Researcher: The target is an OmpR/PhoB-type domain-containing protein from unclassified Leptolyngbya.

Target sequence: MARQARSETLMLEDLFLKSGRSTIVDYQTMKDCVGIDLREKRYLMRSVKRRLWNLHQICVSPVQDKGYYIHG

Starting minibinder: QKEKVKEEIAKLKKNSGSDMKVLLDYEESKGKEYFDVYFQLPKTGAVLALSKDPEMSEEEEEEIERDAKEFIKSATPKEAKLVLEVYELLKKLQ

Co-folded model of the target and the binder:
């Protein structure tokens, strides 16, 4: 639901902010953070990516079978 | 299709003569393709993200359109043209 998506979006945003540029945040780390396998609920990553760019100018890209790379 | 989109965006940027930052992000999952293109104006630092996402709602598409229209108000003609061309490119993808 919208409230759950907003909460997880903010938690993931914070996770990526704390992880640092030029690192990979793996899917297990994201699942440990929000209790969701992001491969199954991709719409959450869409919101997270847009917030990271619009608010923090951070670009992230998926790494097959690993998670998301945070660009330097 | 990823490589063709990447080549088209590079061509559009080169032809525009703009030095505006343009980054393409691509993801493929379960046979679906997702494109995001990020822009940043060099003088103001203002940012924009355009997206082609097969699961995007009409409301999200309208929000992106509004954001794009607001972004180009402070852009030079070359920057605005590039943004609009990329927007149209993304809309034509299936």
């Amino acid at each position: 639901m919208a409230r759950q998506a907003r909460s997880e979006t903010l938690m993931l945003e914070d996770l990526f902010l704390k992880s640092g540029r030029s690192t990979i945040v793996d899917y297990q780390t994201m699942k440990d953070c929000v209790g969701i396998d992001l491969r199954e609920k991709r719409y959450l990553m869409r919101s997270v990516k847009r917030r990271l760019w619009n608010l923090h100018q951070i670009c992230v890209s998926p790494v097959q079978d690993k998670g998301y790379y945070i660009h330097g | 299709q990823k490589e063709k989109v990447k080549e088209e965006i590079a061509k559009l940027k080169k032809n525009s003569g703009s030095d505006m930052k343009v980054l393409l992000d691509y993801e493929e999952s379960k046979g679906k393709e997702y494109f995001d293109v990020y822009f940043q104006l060099p003088k103001t630092g203002a940012v924009l993200a355009l997206s082609k996402d097969p699961e995007m709602s009409e409301e999200e598409e309208e929000e992106i359109e509004r954001d794009a229209k607001e972004f180009i108000k402070s852009a030079t003609p070359k920057e605005a043209k590039l943004v609009l061309e990329v927007y149209e490119l993304l809309k034509k993808l299936q």

Modeller: All structures here are modelled, and every verdict on binding is predicted from them rather than measured.

Researcher: What do Q40N, in the binder's second strand, and E60R, in its second helix, do?

Modeller: The starting design has no reliable placement on the target, so neither residue has known contacts. This variant is predicted to bind worse, and its placement is also uncertain. It shortens an amide and reverses a charge, but I can't say which matters.

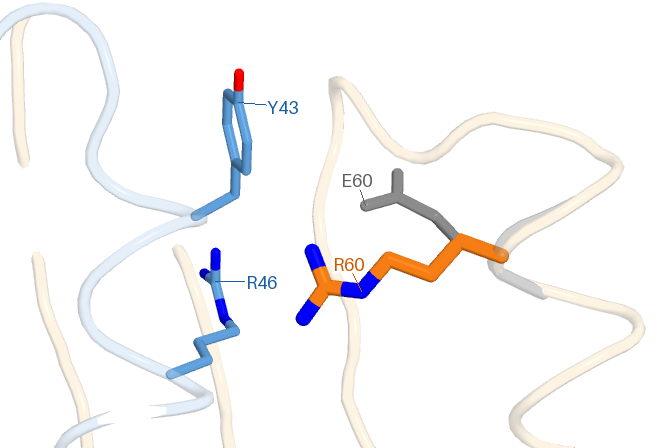
E60R near target Y43 and R46, with the old binder laid onto the new pose, the old side chain gray, the new one orange and target residues blue. Only one of the repeated predictions is pictured each time, with dashes for its possible hydrogen bonds; a bond that most other predictions lack is treated as absent in the text.

Researcher: What about L50Y in the third strand, with I64Q in the second helix?

Modeller: Neither has an established partner. Predicted binding is essentially unchanged. Making these two hydrophobic residues more polar leaves the docking unresolved, and the starting design remains the current lead.

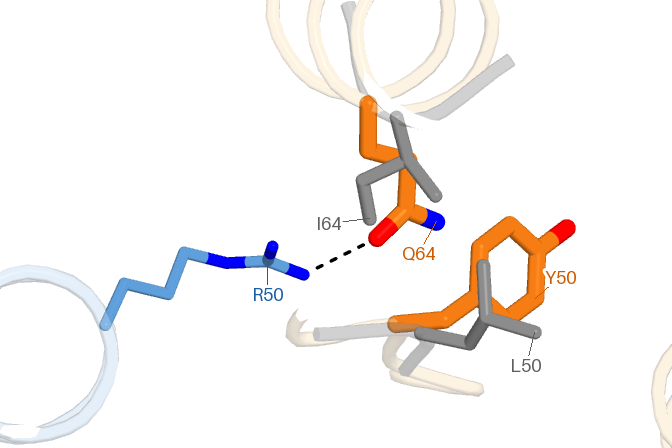
I64Q and L50Y, shown with target R50.

Researcher: Suppose we combine K30I, in a loop, with V47I, in the third strand.

Modeller: Their original contacts are unknown too. The pair is computed to be unfavorable. It removes a positive charge and adds a little hydrophobic bulk, but there is no trustworthy interface to explain the result.

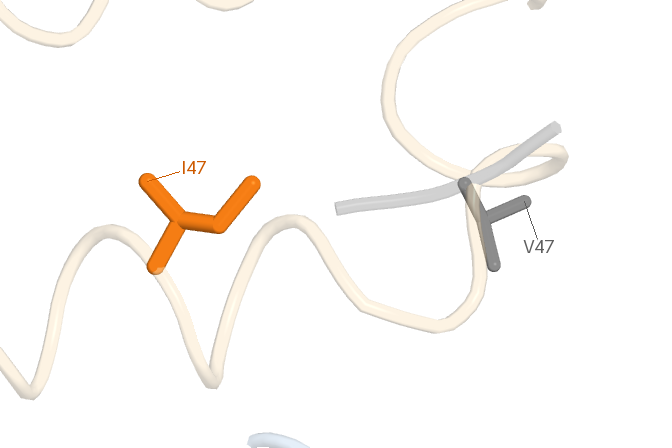
V47I, with the old binder laid onto the new pose and no target residue close enough to draw.

Researcher: And Y34R in the second strand, with D53P in a loop?

Modeller: I can't assign partners to either original residue. These edits are predicted to impair binding. Losing an aromatic ring or constraining the loop with proline could be responsible, though the uncertain pose makes both guesses.

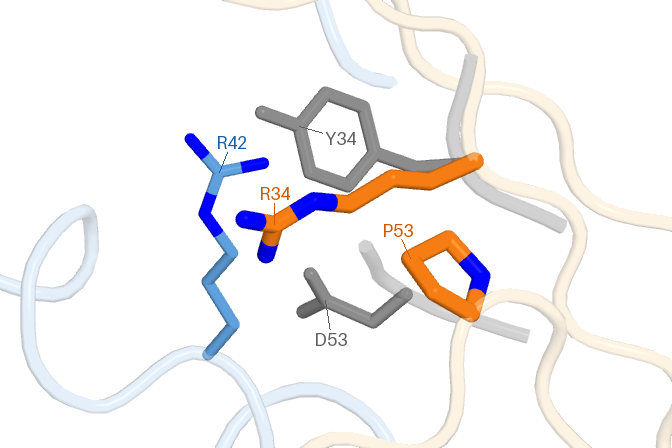
Y34R and D53P with target R42, the old binder laid onto the new pose.

Researcher: How does A49E, in the third strand, fare with D67E, in the second helix?

Modeller: Again there are no dependable contacts to start from. The variant is predicted to destabilize the complex. It adds one acid and lengthens another without settling into a credible pose, so the cause is unclear.

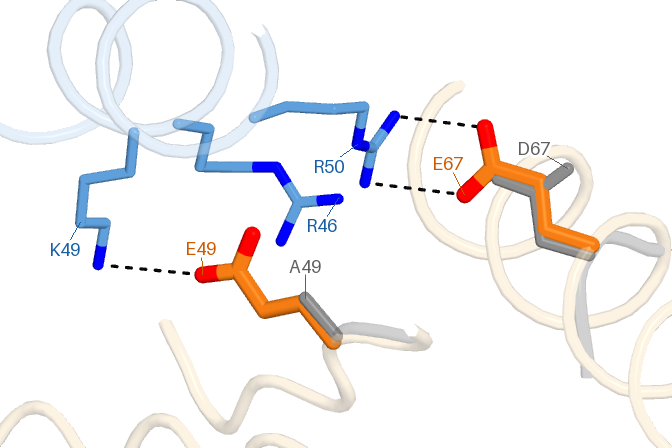
A49E and D67E with target R46, K49 and R50, the old binder laid onto the new pose.

Researcher: What happens with K30R and I64F?

Modeller: From the same unresolved starting point, binding is predicted to stay about level. The loop keeps its positive charge and the helix keeps a hydrophobic residue, and no clear docking emerges. Neither edit is kept.

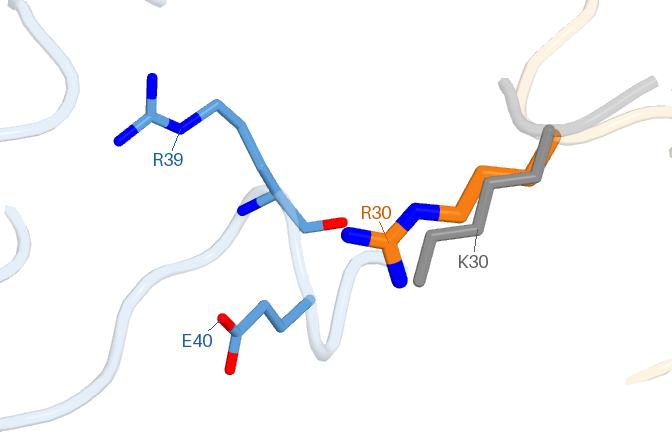
K30R, shown with target R39 and E40.

Researcher: Take E27V, in the first strand, together with K30T.

Modeller: Neither charged residue has an identifiable partner in the starting model. The combination is computed to be unfavorable. Valine and threonine generally suit strands, but this variant has no reliable pose to show what losing the charges does.

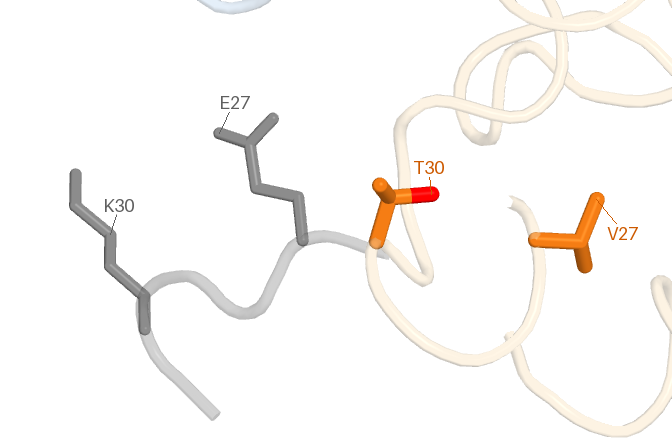
E27V and K30T, with the old binder laid onto the new pose and no target residue within drawing range.

Researcher: What if we reverse that charge with E27R, and add D36E in the second strand?

Modeller: I have no firm contacts for either acid. The variant is predicted to bind worse. Arginine might be repelled by the target's many basic residues, but the placement is doubtful and D36E could also contribute.

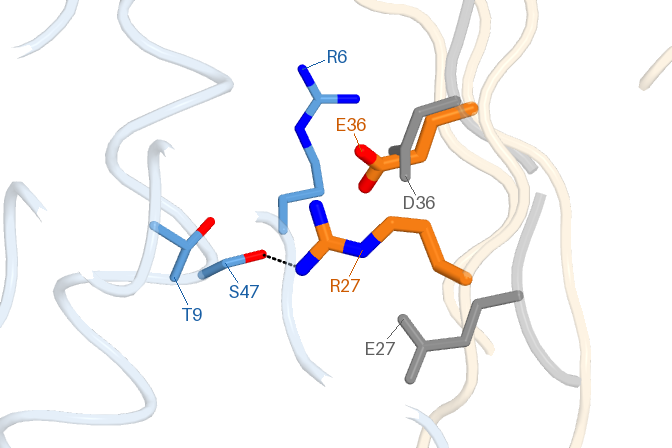
E27R and D36E with target R6, T9 and S47, the old binder laid onto the new pose.

Researcher: And E27S with L48F, in the third strand?

Modeller: Their starting contacts are undetermined. This pair is predicted to impair binding, and yields no dependable pose. Removing the E27 acid is a recurring feature of unfavorable variants, though always alongside another edit.

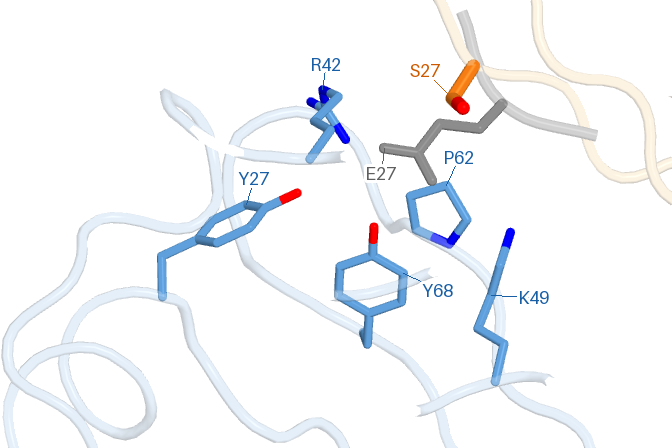
E27S among target Y27, R42, K49, P62 and Y68.

Researcher: What do Y38F in the second strand and S51Q in the third do?

Modeller: Neither original residue has a known partner. The variant is predicted to bind better, and it becomes the current lead. It also has a credible pose: binder F38 rests against target W53 and C59, while binder Q51 lies against target R46 and R50 and hydrogen-bonds to the R46 backbone. Dropping the hydroxyl probably suits that hydrophobic patch, and glutamine reaches farther than serine. The credit can't be divided between them.

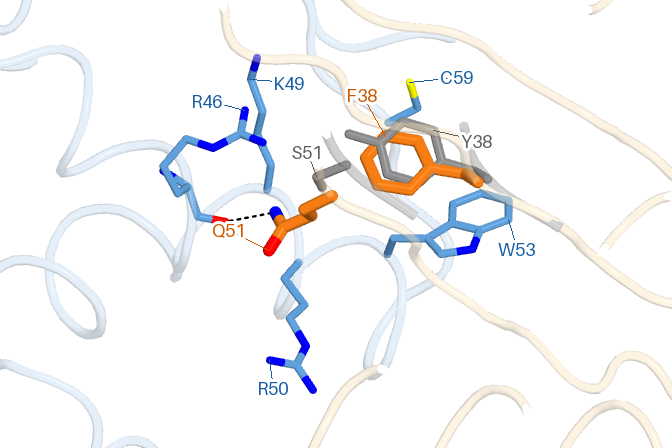
Y38F and S51Q with target R46, K49, R50, W53 and C59.

Researcher: On that lead, what about Y26F in the first strand and Y34F in the second?

Modeller: Binder Y26 only grazes target P62, and binder Y34 leans on target R46. The pair is computed to be strongly unfavorable, and the pose becomes unreliable. Those contacts don't explain such a large effect from two hydroxyls, which might instead support the binder's own structure.

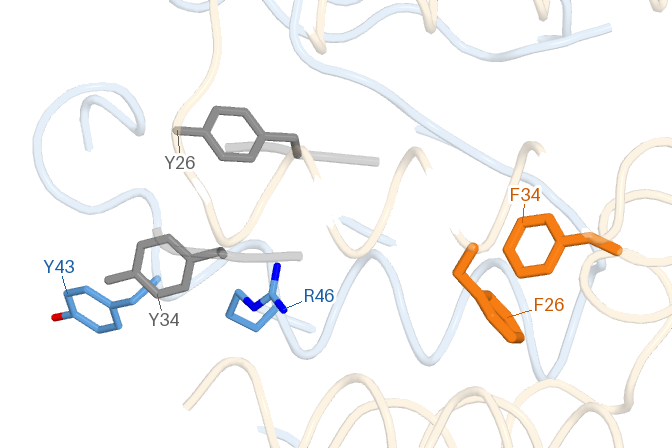
Y34F and Y26F with target Y43 and R46, the variant laid onto the earlier design's pose.

Researcher: How about F35D, in the second strand, with D67E?

Modeller: Binder F35 makes a backbone hydrogen bond to target R46, while binder D67 has no consistent target contact. These edits are predicted to destabilize the complex greatly, leaving no firm placement. A backbone bond doesn't require phenylalanine, but aspartate is a poor strand former and may disturb the sheet. D67E can't be excluded.

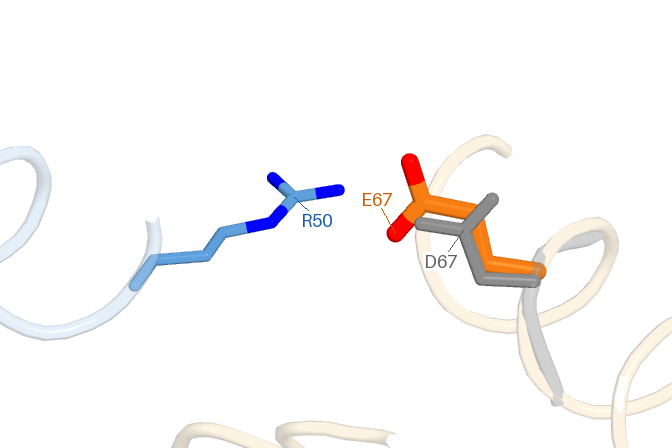
D67E with target R50, the variant laid onto the earlier design's pose.

Researcher: What comes of introducing two aromatics, Q40F and V47Y?

Modeller: Binder Q40 touches target W53, and binder V47 sits against target W53, N54 and Q57. The variant is predicted to bind worse, and its docking is uncertain. Two rigid rings may crowd the space around the tryptophan.

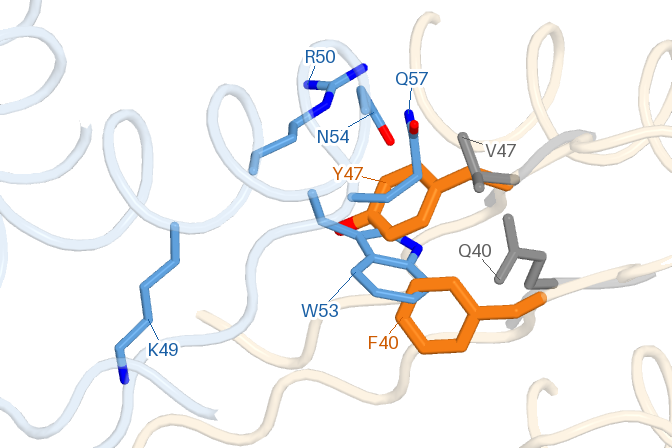
V47Y and Q40F with target K49, R50, W53, N54 and Q57, the variant laid onto the earlier design's pose.

Researcher: And E27T with D67N?

Modeller: In the current lead, binder E27 forms salt bridges with target R42 and K49, hydrogen-bonds to target Y68, and packs against that ring and target P62. Binder D67 has no regular partner. The pair is predicted to impair binding, with no dependable pose. Threonine is short and neutral, so losing those salt bridges is the likelier cause.

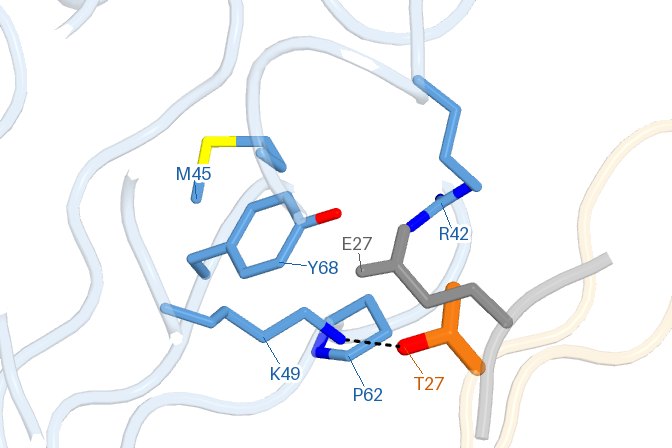
E27T among target R42, M45, K49, P62 and Y68.

Researcher: What about F38W with V47K?

Modeller: Binder F38 covers target W53 and C59, and binder V47 meets target W53, N54 and Q57. Predicted binding is much worse, and the placement is no longer clear. Tryptophan may be too large for the phenylalanine's spot, or lysine may fit poorly; this variant can't distinguish the two.

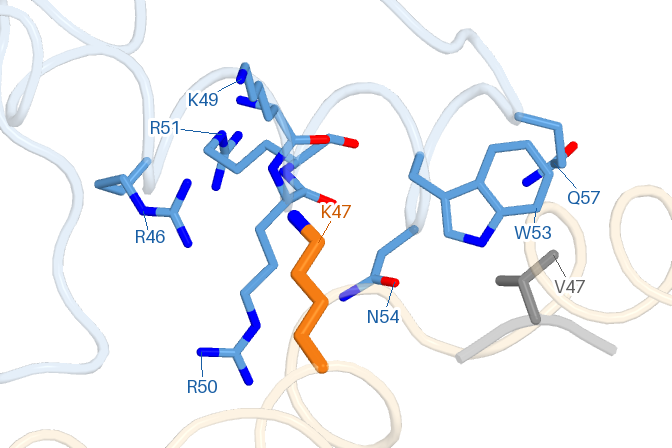
V47K with target W53, N54, Q57 and nearby basic residues, the variant laid onto the earlier design's pose.

Researcher: What happens with D25T and S29D, both in the first strand?

Modeller: Binder D25 has a salt bridge to target K49, and both packs against and hydrogen-bonds to target S61. Binder S29 touches target R42. The variant is predicted to bind far better and becomes the current lead.

Binder T25 just brushes target C59, V60 and S61, while binder D29 keeps the R42 contact and adds a salt bridge to it. Elsewhere, binder D36 and F38 now pack against target K49. Target R46 gains binder M56 as a neighbor but loses its contacts with binder Y34 and F35 and its salt bridge to binder D36. Moving the acid along the strand, with strand-friendly threonine in its old place, may seat the sheet better. Neither edit is isolated.

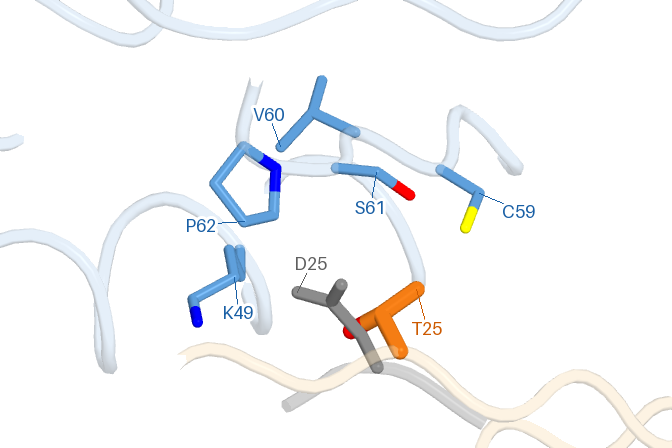
D25T with target K49, C59, V60, S61 and P62.

Researcher: From there, what do E27L and E59N, in the second helix, do?

Modeller: Binder E27 retains its links to target R42, K49, P62 and Y68, and binder E59 touches target R3. The edits are computed to be highly unfavorable, and the docking loses definition. Leucine can pack but cannot form salt bridges or a side-chain hydrogen bond, which probably matters, although a second acid goes too.

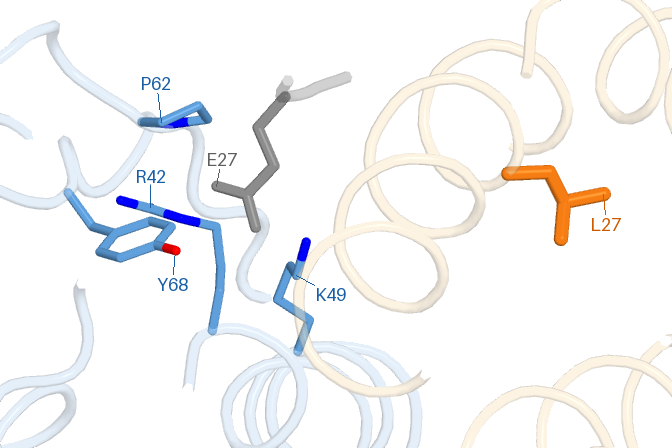
E27L with target R42, K49, P62 and Y68, the variant laid onto the earlier design's pose.

Researcher: And E27I with Y34Q?

Modeller: Binder E27 has that same network, and binder Y34 now rests on target R42. This variant is predicted to destabilize the complex severely, leaving no credible pose. It replaces both an acid and a ring beside the same arginine, so either loss could contribute.

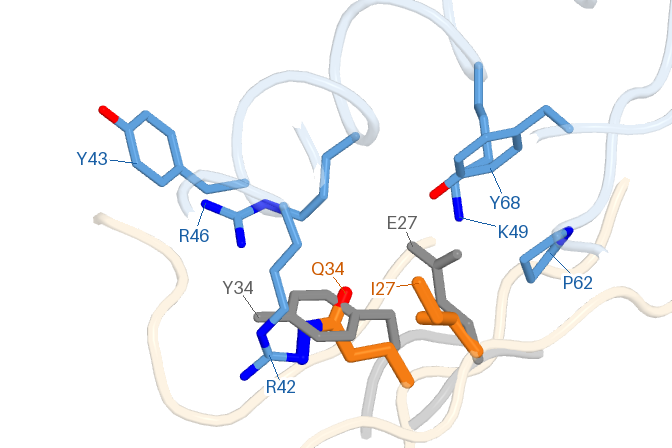
E27I and Y34Q with target R42, Y43, R46, K49, P62 and Y68.

Researcher: What about Q1M, at the binder's N-terminus, with V47R?

Modeller: Binder Q1 makes no lasting target contact, while binder V47 lies against target W53, N54 and Q57. The pair is predicted to improve binding and becomes the current lead.

Binder M1 likewise has no steady partner. Binder R47 keeps valine's contacts and adds hydrogen bonds to the backbone of target W53 and N54. Binder Q40 gains a hydrogen bond to target Q57, and binder D36 stops packing against target K49. Arginine is the likelier contributor, since its guanidinium can donate to several backbone carbonyls. The earlier lysine offers different geometry and came with F38W, so it isn't a clean comparison.

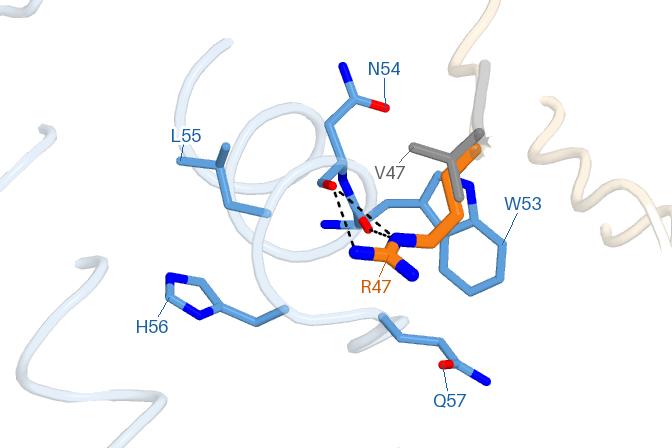
V47R with target W53, N54, L55, H56 and Q57.

Researcher: Which design is best overall?

Modeller: The current lead, carrying Q1M, D25T, S29D, Y38F, V47R and S51Q. It is predicted to bind far better than the start, with a confidently modelled interface.

Final sequence: MKEKVKEEIAKLKKNSGSDMKVLLTYEEDKGKEYFDVFFQLPKTGARLALQKDPEMSEEEEEEIERDAKEFIKSATPKEAKLVLEVYELLKKLQ

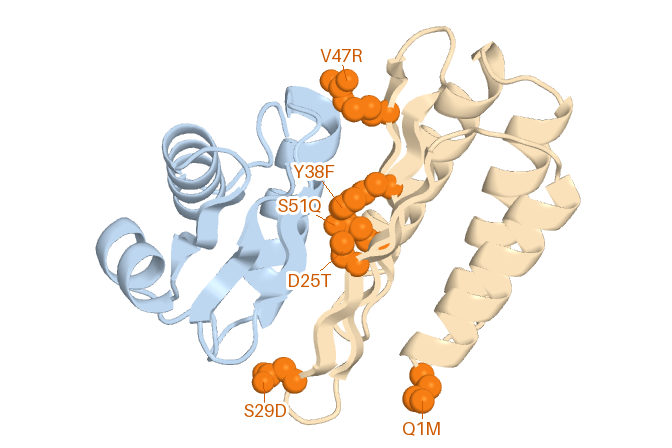
The final complex, with the target pale blue, the binder pale orange and side chains that differ from the start as orange spheres.

Researcher: What does this target want from a binder?

Modeller: The predictions favor well-placed acids facing its basic residues. Binder E27 bridges target R42 and K49 and hydrogen-bonds to target Y68; every variant replacing it fares worse, though each carries a second edit. Binder D36 also pairs with target K49, binder D53 and E60 with target R46, and binder E63 with target R50. Placement seems to matter, since the predictions favor threonine at binder position 25 together with aspartate at 29, although D29 only packs against target R42 in the final model.

Around target W53 and C59, they favor moderately sized hydrophobic residues, binder L23 and F38, with backbone hydrogen bonds from binder F39 and L48 to W53. Bordering that patch, they favor long side chains that donate hydrogen bonds: binder R47 to the backbone of target W53 and N54, binder Q40 to target Q57, and binder Q51 to the backbone of target R46.

With the caution that these edits all come in pairs, the predictions argue against removing binder E27 or Y34, putting aspartate at binder position 35, or crowding target W53 with larger rings at binder positions 38, 40 and 47.